Reading mutations in a minibinder against a response regulator

The target, a response regulator from Cyanophyceae (possibly a single domain of it): MKENCNLQCCLKHPIVLAVDDDEDNLELLTQLLQFVECSFITAEDGETAINLAQQYHPDMILLDMMLPGISGVEVVKSLQKNPRTKDIPIVAVTAITRAECQQRFLEGGCLECVTKPYSIDELENLIRYYLSSKN

The starting design, a 67-residue minibinder: QPVRFSEDDREEMRRLLRWIVENRSSKQARRRFRELTARFYEERGLIGPRARARRLRRLLRRAARAQ

Here is the predicted structure of the unmutated complex.
């Protein structure tokens, strides 16, 4: 049981899915998430991110828009087409301006953009905002 | 259950996070950040988020194979 502590034991809501192909960026994000009252899971590519979102229904997604393979844009489109994931808030972390990010993602109210470099305090506040609105 | 940290612990980690964001282009700084965070958890007898992420990936692989 403990070795097979199922994902239900270890993975309690609220859940944040962090997606970034750079290990150092994921390390930073997981350190930040450590101080928020949440569970978190990570993905290093878009396909994995889509699968985890469909399987575990995170309460929000932190998504790097510059992914190898399928792009962050394709990830957002895929999640928004699926009724099981379309309502999950996605915070896009990106090098482009917020206005350009919003222009590229016209669907739903579930996408927000954060421009690099970001303030740690501002990102933490954003995460807490979306997690508190879940229930 | 979330890991509980003292206020001093939280402030120490936040200081490290602010520092690495300002120095993210430096490979030396990135390596130092990983070393400092690993020490932070080891000194407190805790499992860091990197180790937890690795454990979770193992669980996810096992769950996928069981399907």
């Amino acid at each position: 049981m403990k070795e097979n502590c199922n994902l239900q034991c270890c993975l309690k809501h609220p859940i944040v899915l962090a997606v970034d192909d750079d290990e150092d960026n994921l390390e930073l994000l997981t350190q930040l998430l450590q101080f928020v009252e949440c569970s978190f899971i990570t993905a290093e590519d878009g396909e994995t991110a889509i699968n985890l979102a469909q399987q575990y229904h995170p309460d929000m997604i932190l998504l790097d828009m510059m992914l190898p393979g399928i792009s962050g844009v394709e990830v957002v489109k895929s999640l928004q087409k699926n009724p099981r994931t379309k309502d999950i808030p996605i915070v896009a972390v990106t090098a482009i301006t917020r206005a350009e990010c919003q222009q590229r993602f016209l669907e739903g109210g579930c996408l927000e953009c954060v421009t690099k470099p970001y303030s740690i305090d501002e990102l933490e506040n954003l995460i807490r905002y979306y997690l508190s609105s879940k229930n | 259950q979330p890991v509980r940290f003292s206020e001093d612990d939280r402030e120490e980690m936040r200081r490290l996070l602010r520092w690495i964001v300002e120095n993210r282009s430096s490979k030396q700084a990135r390596r130092r950040f990983r070393e400092l965070t690993a020490r932070f958890y080891e000194e407190r007898g805790l499992i860091g988020p990197r180790a937890r992420a690795r454990r979770l990936r193992r669980l996810l692989r096992r769950a996928a194979r069981a399907q």

The binder's first helix lies against target L28, Q31, L32, F35 and I120, near the acidic D121 and E124. Its second helix meets target D24, E27 and Q31, and its third reaches across F40 and I41 toward L7 and Y56. None of these binders has been made or tested, so every structure and binding effect is a prediction. Each step mutates the template, meaning the best design so far, and is compared with it.

Step 1. What follows from R52->T in the binder's third helix?

Result: Predicted binding is about the same, and the template stays. Arginine hydrogen-bonds to target Q34, whereas the short threonine rests against target F40. One contact may simply compensate for the other.

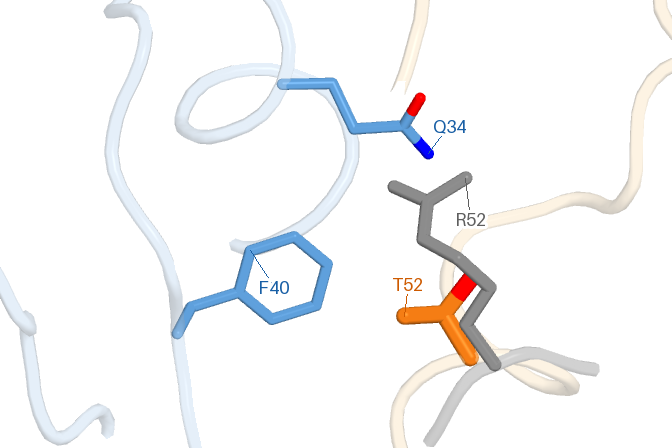
R52->T beside target Q34 and F40, with the old side chain gray, the new one orange and target residues blue. The close-ups each come from a single predicted structure, whose polar contacts are dashed; a bond that most other predictions lack is treated as absent in the text.

Step 2. How does Q67->V at the binder's C-terminus fare?

Result: No real change is predicted, and the mutation is dropped. Neither glutamine nor valine keeps a contact with the target, so a more hydrophobic end probably has nothing to bury itself against.

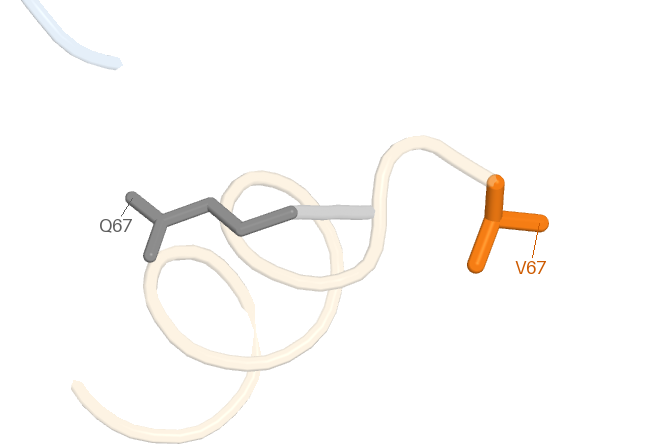
Q67->V, with the old binder laid onto the new pose and no target residue near enough to draw.

Step 3. Does R55->Q, in the third helix, alter binding?

Result: The prediction stays level, as does the template. Neither side chain engages the target steadily, and the positive charge appears dispensable here.

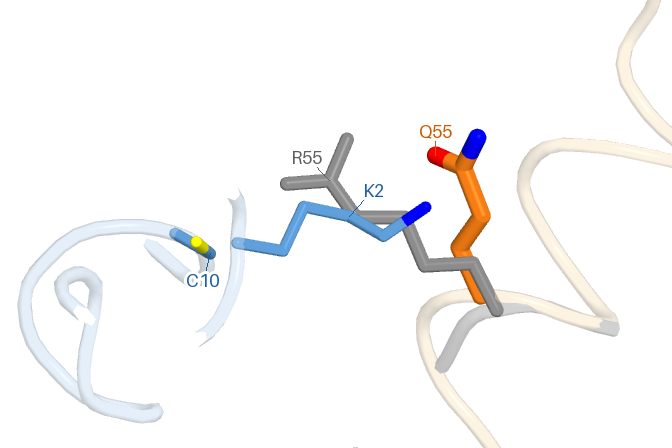
R55->Q with target K2 and C10.

Step 4. What happens when F5->V, in the binder's N-terminal loop, is paired with R24->Q, just after its first helix?

Result: The pair gives a predicted gain and becomes the template. Phenylalanine lies against target Q34 and F35, and valine keeps only F35. At binder position 24, arginine's contact with target P117 gives way to a glutamine that hydrogen-bonds to target N25 and leans on L28. Binder V21 also picks up target P117 and Y118. An amide is a natural partner for asparagine, but neither mutation is tried alone, so the credit cannot be divided.

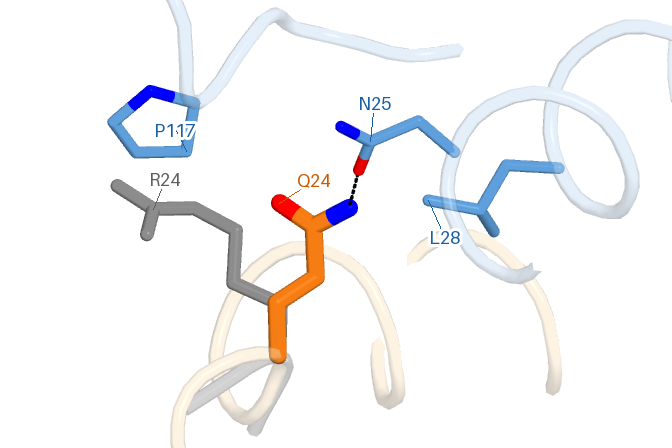
R24->Q with target N25, L28 and P117.

Step 5. What does L59->Y do in the third helix?

Result: It is predicted to weaken binding and is discarded. Leucine nestles against target N6, L7 and C10, while tyrosine finds no lasting contact. The larger, rigid ring may not fit this spot.

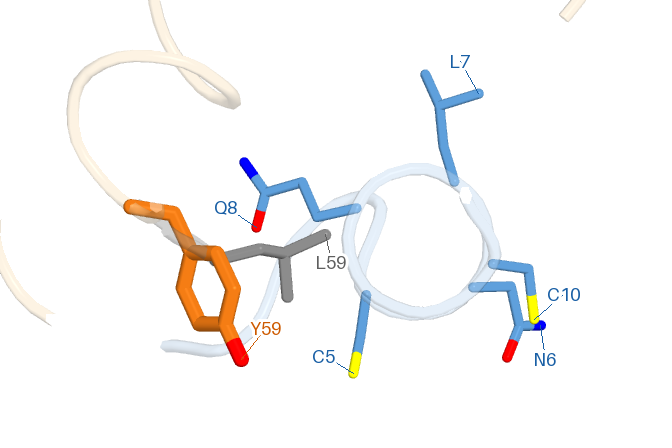
L59->Y with target C5, N6, L7, Q8 and C10.

Step 6. How does the design respond to P49->M, near the start of the third helix?

Result: A large loss is predicted, and proline stays. Its ring sits among target T30, Q31, Q34 and F40. With methionine, the binder cannot be placed reliably at all. A long, flexible side chain may replace neither the compact shape of proline nor its restraint on the backbone.

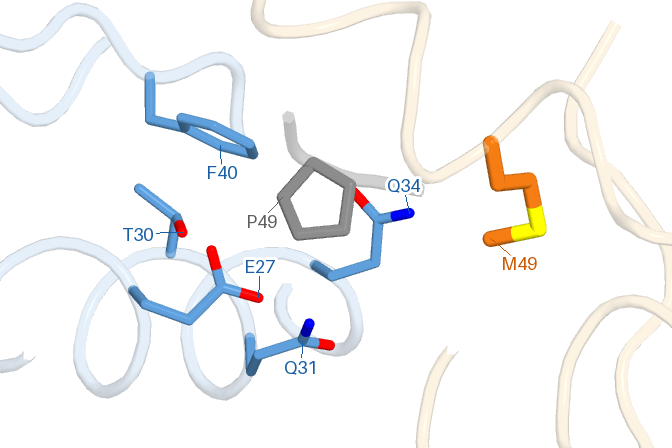
P49->M laid onto the earlier design's pose, with target E27, T30, Q31, Q34 and F40.

Step 7. What comes of combining R18->Y in the first helix with I47->N in the loop before the third?

Result: Predicted binding weakens sharply, and neither mutation is kept. In the template, binder R18 touches target I120 and forms a salt bridge with D121, while the backbone of binder I47 hydrogen-bonds to target Q34. Tyrosine cannot form that salt bridge, and asparagine might reshape the loop. The variant has no dependable pose, and either mutation or both could be responsible.

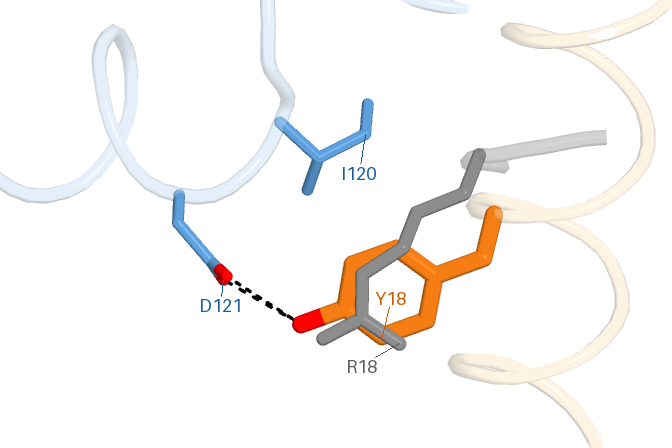
R18->Y with target I120 and D121.

Step 8. What is the effect of L59->K?

Result: This is a predicted loss, so the template stands. Lysine gives up leucine's contacts with target N6, L7 and C10, and binder L60 also leaves L7. As with tyrosine, the likely cost is lost packing on this patch, whose nonpolar side chains offer little to a charge.

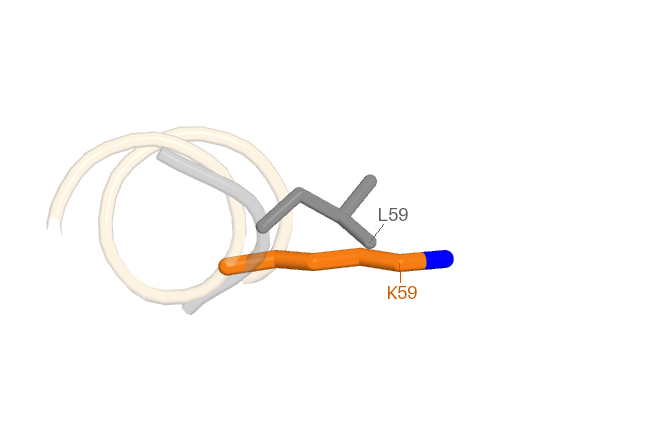
L59->K, with the old binder laid onto the new pose and no target residue close enough to show.

Step 9. What about R18->Q on its own?

Result: The prediction hardly moves, and the template keeps arginine. Glutamine loses the salt bridge to target D121 but still touches I120 and hydrogen-bonds to the backbone of target Y118 and I120. Binder R14 pairs with D121 instead. These replacements may explain why position 18 can do without its charge.

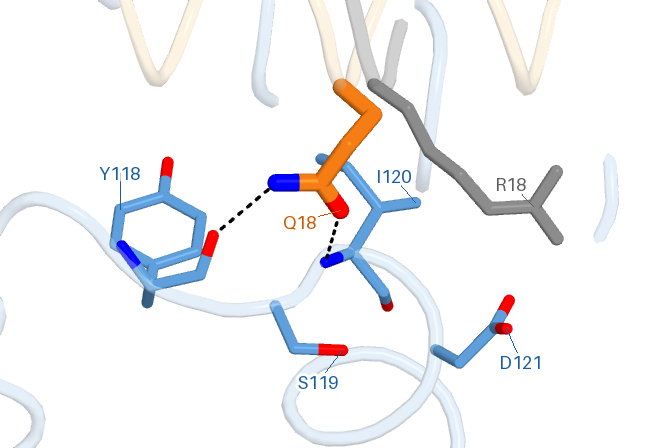
R18->Q with target Y118, S119, I120 and D121.

Step 10. Does R50->H in the third helix make a difference?

Result: No appreciable difference is predicted, and it is not carried forward. Arginine forms salt bridges with target E23 and E27. Histidine hydrogen-bonds to the same glutamates and lies against them and target L26. This acidic patch seems to accept either kind of partner.

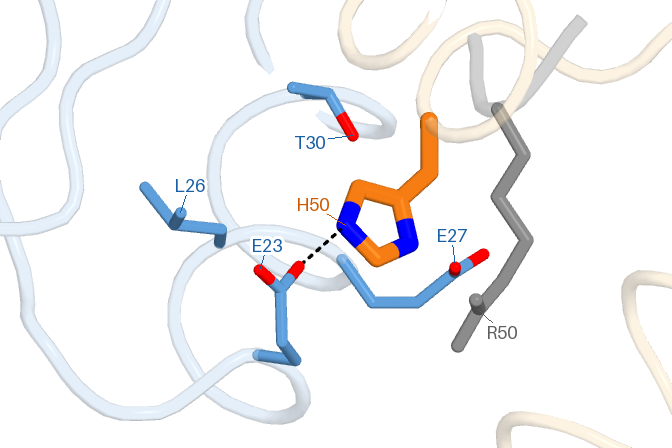
R50->H with target E23, L26, E27 and T30.

Step 11. Where does P49->S lead?

Result: It is predicted to weaken binding greatly and is set aside. No trustworthy pose replaces the one in which proline meets target T30, Q31, Q34 and F40. Since small serine fares as poorly as long methionine, excess bulk cannot be the whole explanation. The ring's fit or its rigidity probably matters.

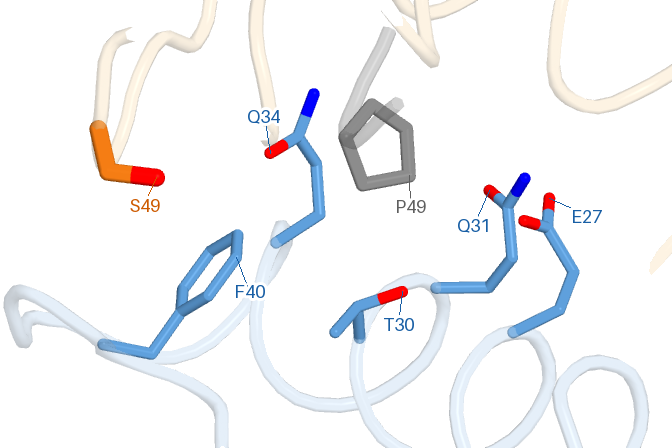
P49->S laid onto the earlier design's pose, with target E27, T30, Q31, Q34 and F40.

Step 12. What does A53->E bring to the third helix?

Result: It brings a predicted gain and enters the template. Alanine makes no steady contact. Glutamate extends along the target strand at F40, I41 and T42, hydrogen-bonding to both the backbone and the side chain of T42. Its length and its carboxylate, a good hydrogen-bond acceptor, plausibly put an idle position to work, even though binder R52 loses its hold on target Q34 and F40.

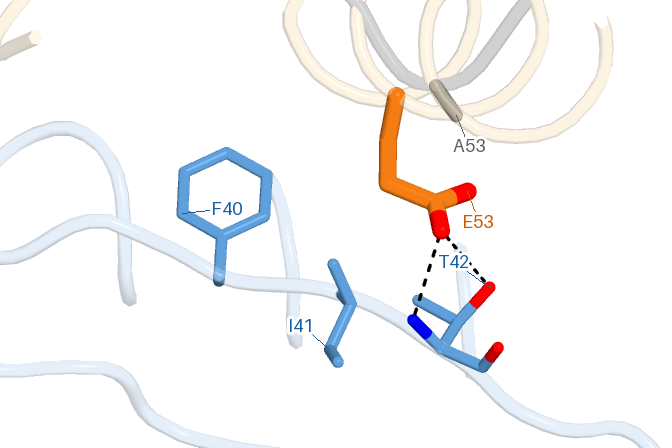
A53->E with target F40, I41 and T42.

Step 13. How does L59->A compare?

Result: Predicted binding is essentially unchanged, and leucine remains. In this template leucine only grazes target L7, and alanine packs against it. Unlike tyrosine and lysine, alanine stays on the patch, which suggests that a modest nonpolar side chain suffices. The template has changed since those steps, however, so the comparison is imperfect.

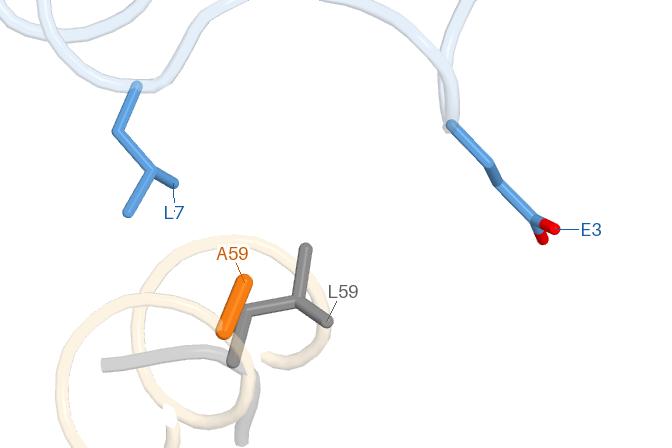
L59->A with target E3 and L7.

Step 14. What follows from R30->M in the second helix?

Result: The mutation is predicted to strengthen binding and is adopted. Arginine touches target D24 and forms a salt bridge with it. Methionine gives up the charge but spreads over target D24, E27 and L28. Covering the leucine may be worth more than an ion pair that competes with water. Elsewhere, binder V3 gains contacts with target Q34 and F35, which could also contribute.

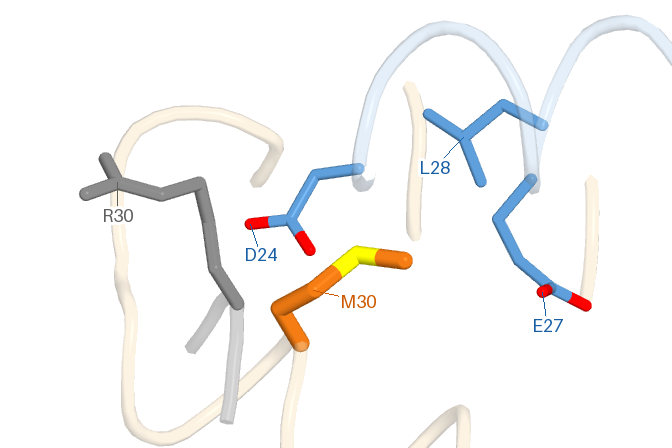
R30->M with target D24, E27 and L28.

Step 15. What does R52->N do?

Result: A gain is predicted, and asparagine joins the template. By now arginine only brushes target Q34 and F40, whereas asparagine hydrogen-bonds to Q34. Binder P2, V5 and R10 also gain contacts at target H13 and F35. A short amide may hold this bond more readily than a long arginine in the present setting. Threonine's neutral outcome came on an earlier template, where arginine still made the bond.

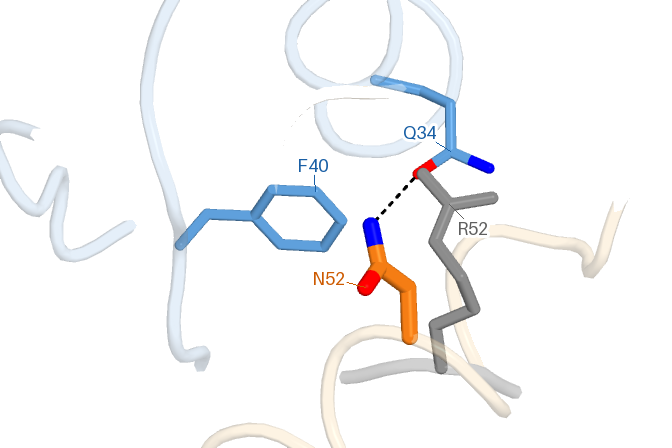
R52->N with target Q34 and F40.

Step 16. How does Y41->E in the second helix fare?

Result: The predicted loss is large, and tyrosine is retained. It hydrogen-bonds to target Q31 and packs against Q31, Q34 and F35. The glutamate variant yields no reliable complex, probably because it removes a broad aromatic surface and puts a charge beside uncharged residues.

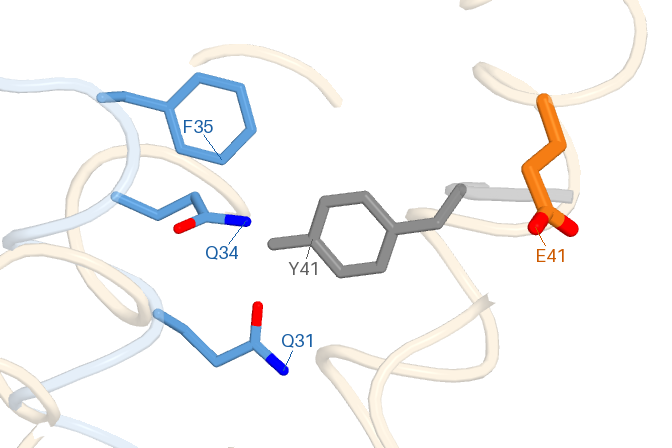
Y41->E laid onto the earlier design's pose, with target Q31, Q34 and F35.

Step 17. What is the outcome of A64->E, near the end of the third helix?

Result: Binding is predicted to stay about level, so the template is unchanged. Alanine has no steady partner, while glutamate touches and hydrogen-bonds to target Q55 and Y56. The contacts do not explain why this brings no benefit.

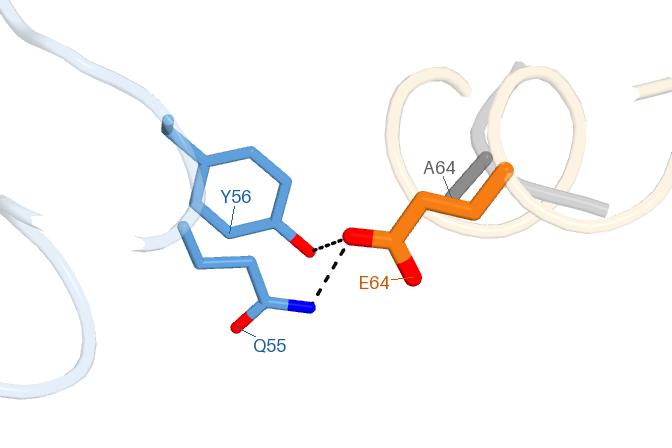
A64->E with target Q55 and Y56.

Step 18. What happens with I20->A in the first helix?

Result: The predicted effect is neutral, and isoleucine stays. It packs against target L28, which alanine scarcely reaches. Other binder residues around L28 may cover it well enough.

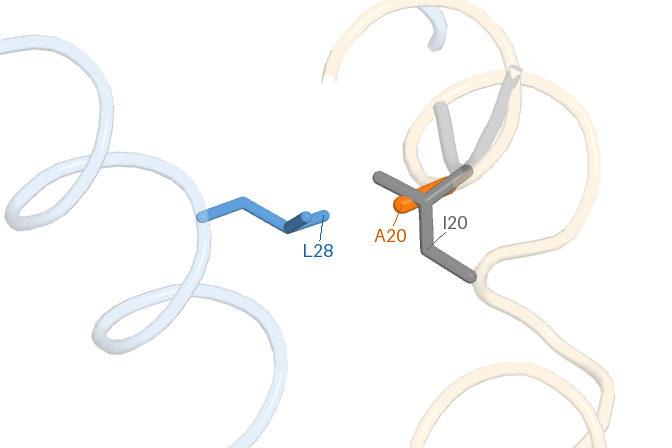
I20->A with target L28.

The best design overall is the one from step 15. It carries F5->V, R24->Q, R30->M, R52->N and A53->E, and is predicted to bind far more strongly than the start, with a confidently modelled interface.

Its sequence: QPVRVSEDDREEMRRLLRWIVENQSSKQAMRRFRELTARFYEERGLIGPRANERRLRRLLRRAARAQ

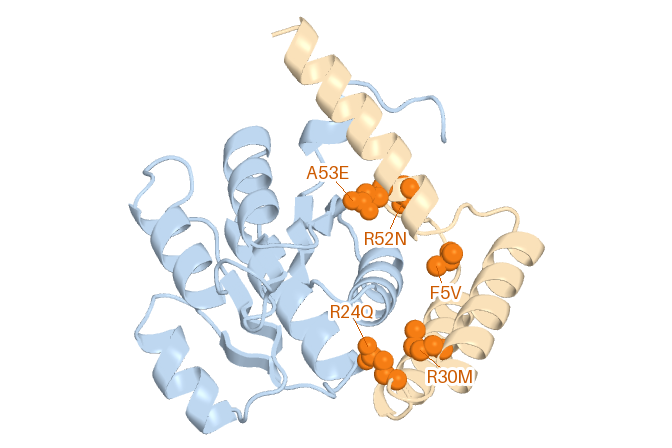
The whole final complex, with the target pale blue, the binder pale orange and side chains that differ from the start as orange spheres.

The predictions favor a binder that covers target L28, L32, F35 and I120 with nonpolar side chains, here binder M13, L17, V21, M30 and F33. Around target Q31 and Q34, they favor proline at binder position 49 and tyrosine at 41, whose tested replacements all bring large predicted losses. They also favor well-placed hydrogen-bond partners: asparagine at binder 52 for target Q34 and glutamate at 53 for target T42. Glutamine at 24 serves target N25, though it is supported only together with valine at 5.

Binder position 59 is best kept nonpolar and modest in size near target L7, avoiding tyrosine and lysine, and R18->Y with I47->N is a combination to avoid. The salt bridges from binder positions 18, 30 and 50 appear replaceable when the new side chain makes contacts of its own. The mutations tried at binder positions 20, 55, 64 and 67 make little predicted difference.